Designing a nanobody against undecaprenyl-phosphate 4-deoxy-4-formamido-L-arabinose transferase

The target was this bacterial transferase sequence: MTKPKILVFIPMYNCEKQIPRVLAQIDERVAPFVAEVIVVNNRSTDNSEQTVKDLFAAGKLPVKGTLLRNDQNYNLGGSHKVAFDYAIKNGFDYVIVLHGDDQADIHDLLPYLQDKTYEKYDCLLGSRFMKGSRLKGYSALRTLGNLVYNVLFSAATRRRVKDLGSGLNMYNTAMLQSRFYVNFSDRLTFNYFMIFANAYYGFQAKFFPISWREEDQVSNVKLFSQARDMLLMVVRFVLRPKTFINADHRLDKDFAYTSTIVATTT

The starting nanobody, numbered sequentially rather than by an antibody scheme, was: EVQLVESGGGLVQTGGSLRLSCTASGSISSFAPLGWYRQVPGTQYELVAGINTDGITNYEDSVKGRFTISRDNAKNTLYLQMNSLKPEDTGMYYCAGLGPRRGKPSWGQGTQVTVSS

Predicted starting complex, target first:
Amino acid sequence: MTKPKILVFIPMYNCEKQIPRVLAQIDERVAPFVAEVIVVNNRSTDNSEQTVKDLFAAGKLPVKGTLLRNDQNYNLGGSHKVAFDYAIKNGFDYVIVLHGDDQADIHDLLPYLQDKTYEKYDCLLGSRFMKGSRLKGYSALRTLGNLVYNVLFSAATRRRVKDLGSGLNMYNTAMLQSRFYVNFSDRLTFNYFMIFANAYYGFQAKFFPISWREEDQVSNVKLFSQARDMLLMVVRFVLRPKTFINADHRLDKDFAYTSTIVATTT
Amino acid sequence: EVQLVESGGGLVQTGGSLRLSCTASGSISSFAPLGWYRQVPGTQYELVAGINTDGITNYEDSVKGRFTISRDNAKNTLYLQMNSLKPEDTGMYYCAGLGPRRGKPSWGQGTQVTVSS
């Protein structure tokens, strides 16, 4: 039995102040499980990229690190596609998604790394809304809205869905090999498509409780439009699941999802 | 249970062409994504070319412009046209597809492609 190769993928966009704290999460407790960290810079306009370069040069990351720059702004979902392709092509067994905004804590995944729970599932999905979860700075309205949509998605998928898209998830790369996700939304809604895909294709998913810190507030106008869009997606999935899953939801049909290596830690 | 059977492999010289076929025992339209994979010795299978039901294709970088994936739903057949073949294209080629509620891809048995210099 060889030790599994686990990749940590950190999507980064304009998070120069947060990214040092996120990279510091890869500490002596986490590092033994991690073969490589990739930071995917989605065309940041602040000092995010230079901050990562400096941290790599200073030897602050205890594992191999690679800094990628997307060749275009592919949004958050598109950055997932870049990282998933990297994980498959470089022979990783698993990929952990840890957002660069420091809202999630990778240490919440430690129990499952230690007991190898990830071997029993296609993916482990972080949940802000289950027993053991801890929320900081999350409004009651947003919490209720998420719980309502968790019920709605659970009914639509006939599965227990406990979060529609947190910033801490772990995927088996064998699940990703077919590239079923390439036609999914490039936006933040990418994670909703992964939830629908789990149900449609029959992937085995487990939710686990996470700690979450909310630093930004979404306006009520954006909240209502998001809720409408989510309801429309649910309706389309229920009525025509095969058509919905297979349709082209990309922002740009010419997106190549390519990146350039900018720096490494050696 | 839908079975996938590959054919069309063989020995070919550098610069030559082959056309691989993958025939399904049932409806190939139930598989999306559907693709051709090759096994690199000592590693996992790598996707060479994939196609979904909307005709969206994706290719490995080393085969872009040389290989073309297509499918004929009426014949339940997936094709891979391989042009300008190179010795590094040598390998076992597999047809695979991901269907509803299967939890994992369905794989064919493979067809050998050998490119001599």

All structures and binding effects described here are model predictions, and none is an experimental finding.

The first candidate carried L98R in CDR3 and was predicted to fall far short of the starting design, which remained the template for further changes. L98 had rested against the target's S178, F180, Y201 and F203, whereas the variant could not be placed reliably on the target. This largely aromatic patch suited leucine and probably offered little compensation for burying a charge.

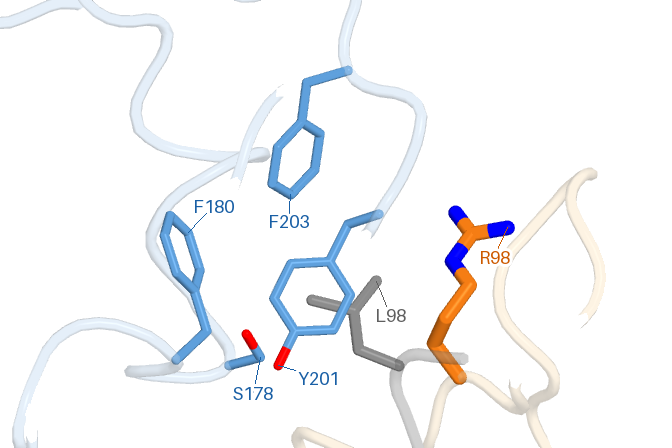
L98R laid onto the earlier pose near target S178, F180, Y201 and F203, with the old side chain gray, the new one orange and target residues blue. In every panel, a dashed line is a polar contact in that particular model; the description keeps to bonds found in a majority of the models.

Introducing R101N in CDR3 brought no real shift in predicted binding, and the template was kept. Both residues made a backbone-to-backbone hydrogen bond with the target's Y200, a contact that needs no particular side chain. A salt bridge also appeared between framework D61 and target K89, without evident benefit.

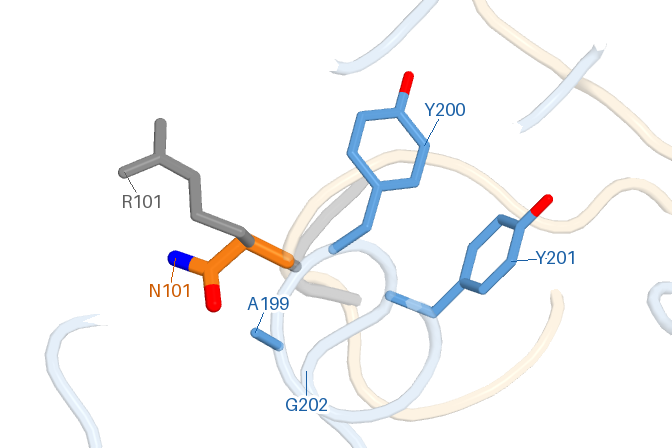
R101N beside target A199, Y200, Y201 and G202.

G103Y, applied to CDR3, yielded a much looser binder in the prediction and was discarded. The backbone of G103 had bonded to that of target Y201, but with tyrosine no dependable binding mode emerged. So close an approach of two main chains may have left no room for a ring.

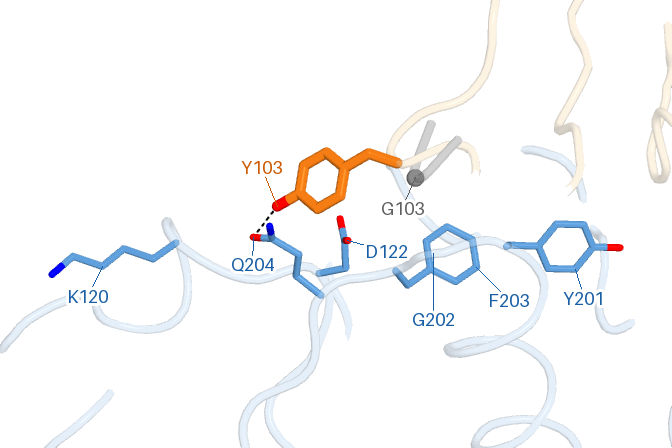
G103Y near target K120, D122, Y201, G202, F203 and Q204.

The predicted affinity of a candidate combining S29L in CDR1, N52R in CDR2 and R102K in CDR3 came out far behind the template's. Previously, S29 had made a backbone hydrogen bond to target K242, N52 had grazed N183 and N246, and R102 had paired backbones with Y201. The variant's position on the target was uncertain, and no single change could be blamed. All three were dropped.

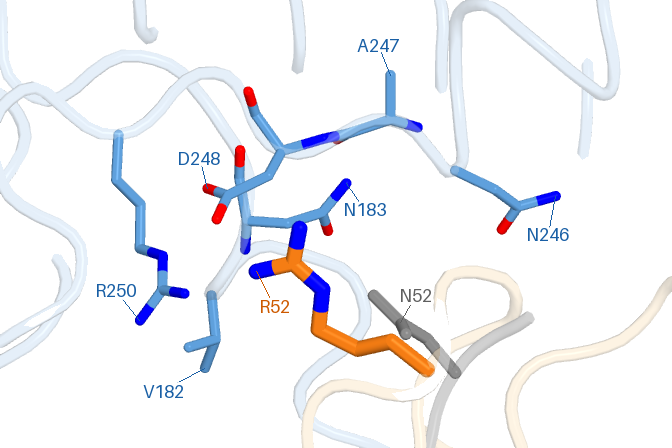
N52R laid onto the earlier pose near target V182, N183, N246, A247, D248 and R250.

When A32Y in CDR1 was assessed, it was predicted to underperform the template by a wide margin and was set aside. A32 had hydrogen-bonded through its backbone to target Y201, while the tyrosine variant gave no convincing complex. The larger side chain probably crowded a closely fitted part of the interface.

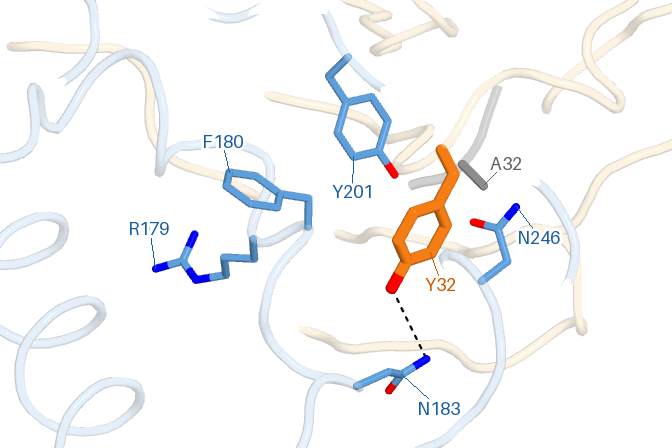
A32Y near target R179, F180, N183, Y201 and N246.

Introducing S29T with R101G improved predicted binding, and this candidate became the template. T29 preserved the backbone hydrogen bond to target K242. G101 kept the backbone bond to Y200 and added one to Y201. Glycine's flexibility might have helped the loop settle, but the simultaneous change at position 29 prevented a firm attribution.

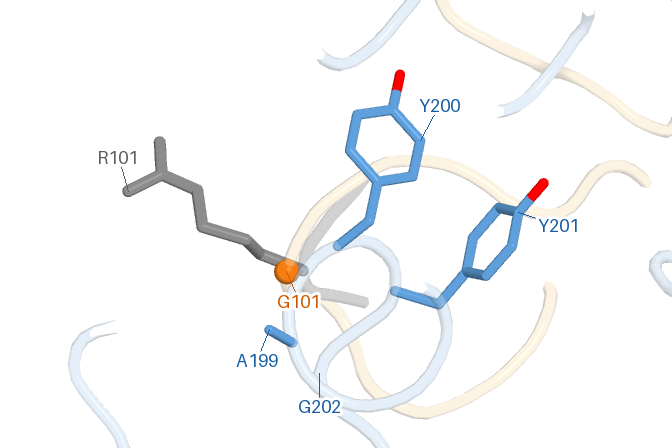
R101G beside target A199, Y200, Y201 and G202.

N52D and N58T in CDR2, applied together with G101L, yielded a far weaker predicted binder, and none was retained. In the template, N52 had hydrogen-bonded to the backbone of target N246, N58 had brushed R179, and G101 had bonded to Y200 and Y201. The variant could not be docked with confidence. Aspartate lacks asparagine's side-chain hydrogen-bond donor, which offered one possible explanation, although either of the other changes could have been responsible.

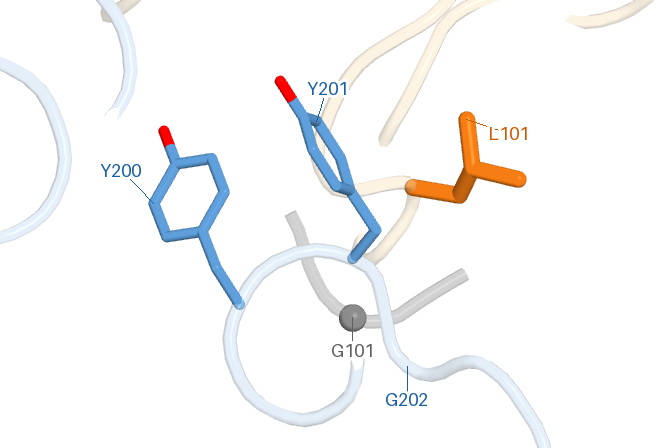
G101L laid onto the earlier pose near target Y200, Y201 and G202.

The computed affinity of the A32S candidate came out ahead of the template's, and the change was carried forward. Serine retained alanine's backbone hydrogen bond to target Y201 and gained a hydrogen bond to N246. Together with the tyrosine result, this suggested a site with room for a small hydroxyl group but not for an aromatic ring.

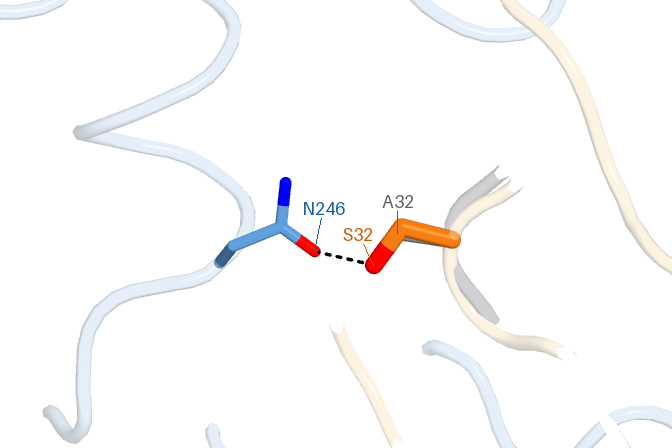
A32S beside target N246.

On assessment, I56N in CDR2 underperformed the template in predicted binding, so isoleucine stayed. I56 had packed against target N183 and D248, whereas asparagine only skimmed these residues and R250. Elsewhere, the binder lost the packing of D54 against N246 and the D61 salt bridge to K89, which this template also had. Although its neighbors were polar, position 56 appeared to benefit more from a branched, nonpolar side chain that filled the space.

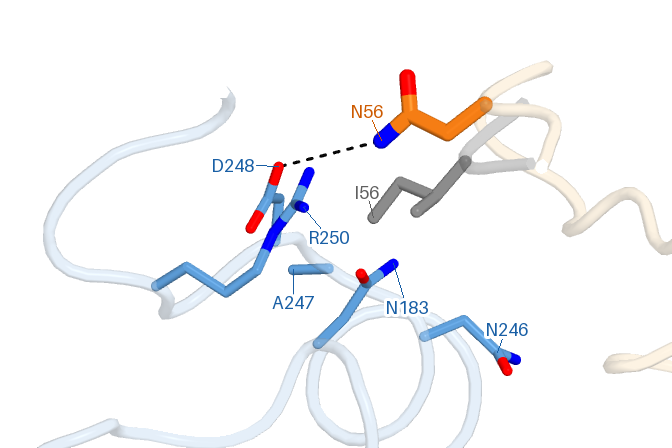
I56N near target N183, N246, A247, D248 and R250.

Introducing S32D, N52D and L98M together caused a steep decline in predicted binding, and the template stood. S32 had bonded to target Y201 and N246, N52 to the backbone of N246, and L98 had lain against F180, Y201 and F203. No trustworthy arrangement was found for the variant. Two new negative charges near N246 may have been costly. N52D had now appeared in two poorly scoring combinations, but never alone, so its role remained unproven.

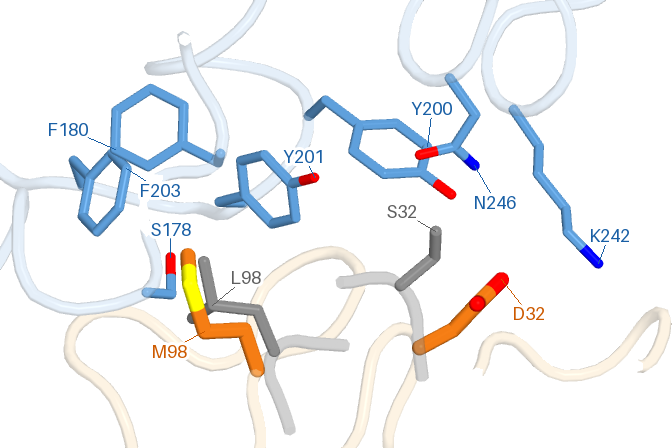
L98M and S32D with target S178, F180, Y200, Y201, F203, K242 and N246.

G101R, applied to the template, yielded a binder predicted to be about equivalent, and glycine was kept. The restored arginine maintained the backbone bonds to both target Y200 and Y201. Glycine was therefore not required for either bond in this background, which cautioned against crediting the earlier gain to R101G alone.

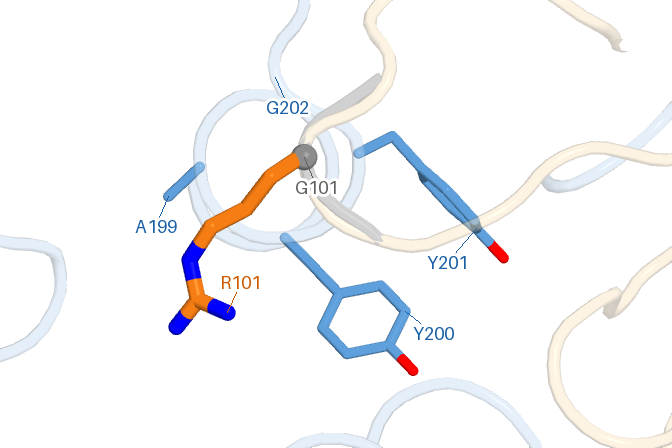
G101R beside target A199, Y200, Y201 and G202.

The modelled affinity of the G103A candidate came out even with the template's, and the change was not adopted. Alanine kept the backbone bond to target Y201 and packed against F203, while the binder's L98 lost its own contact with F203. One contact seemed simply to replace another. The position thus tolerated a methyl group, although it had not accommodated tyrosine.

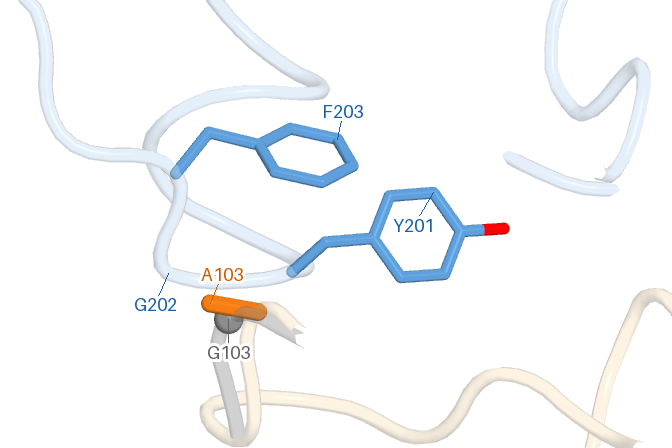
G103A beside target Y201, G202 and F203.

A candidate bearing D54N and N58Y in CDR2 and P100Y in CDR3 was predicted to outperform the template, and replaced it. N54 lay against target N246 as aspartate had, and Y100 took over proline's packing against Y200. Where N58 had scarcely reached R179, Y58 both packed against it and formed a hydrogen bond, a pairing that suits tyrosine's flat ring and hydroxyl. Framework L47 gained contact with S178, while G101 lost its backbone bond to Y201. The contacts at position 58 were a plausible source of the gain, but no change was tested separately.

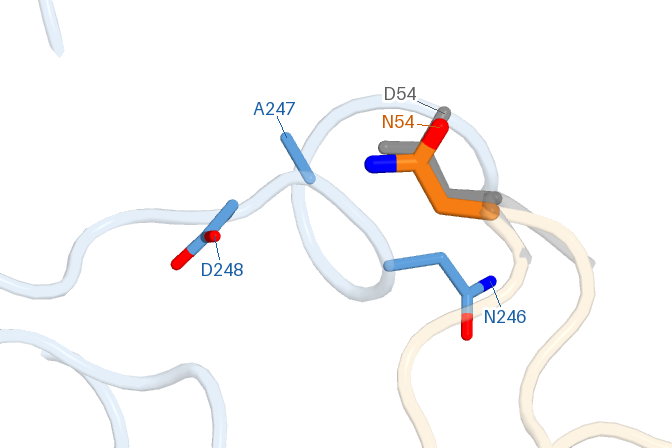
D54N near target N246, A247 and D248.

Introducing G99H in CDR3 left predicted binding essentially unchanged, and the template was retained. Like glycine, histidine made only glancing contact with target Y201, so the added ring apparently found nothing useful to engage.

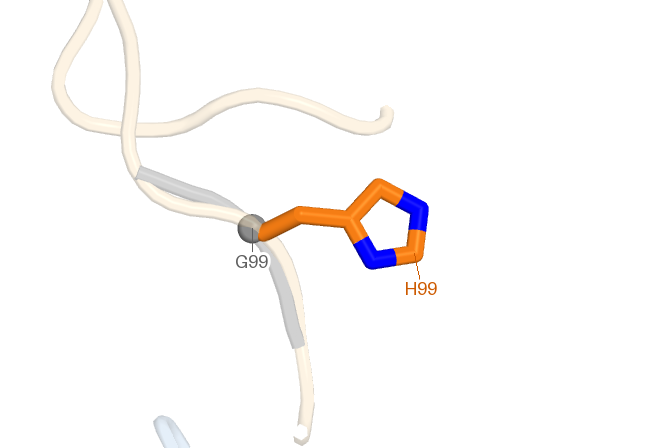
G99H, with no target residue close enough to be drawn.

The best design carried S29T, A32S, D54N, N58Y, P100Y and R101G. It was predicted to bind far better than the starting nanobody, with a confidently modelled interface.

Its sequence was: EVQLVESGGGLVQTGGSLRLSCTASGSITSFSPLGWYRQVPGTQYELVAGINTNGITYYEDSVKGRFTISRDNAKNTLYLQMNSLKPEDTGMYYCAGLGYGRGKPSWGQGTQVTVSS

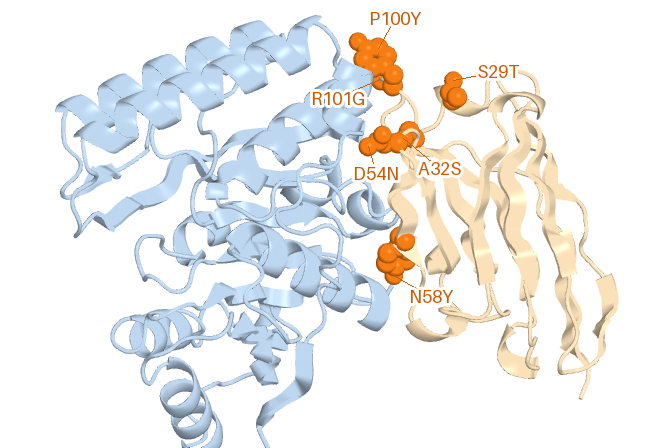
The whole final complex, with the target pale blue, the binder pale orange and side chains that differ from the start shown as orange spheres.

Overall, the predictions favored a binder that laid the backbone of CDR3 residues 101 to 103 against the target's helical Y200 and Y201, with Y100 packed on Y200 and a nonpolar L98 against F180, Y201 and F203. Position 101 accepted glycine, arginine or asparagine, and position 99 glycine or histidine, but position 103 appeared to need a small residue. In CDR1, P33 rested on the target's S178 and F180, and the backbone of T29 held K242.

Around target N246, the favored design used small or medium neutral polar residues: S32, N52 and T53 for hydrogen bonds, and N54 for packing. It placed isoleucine at 56 against N183 and D248, and tyrosine at 58 alongside framework L47 against R179, while D61 paired with K89. The predictions argued against arginine at 98, bulky rings at 32 or 103, and asparagine at 56. Aspartate at 32 or 52 and arginine at 52 also warranted caution, though they were seen only in combination with other changes.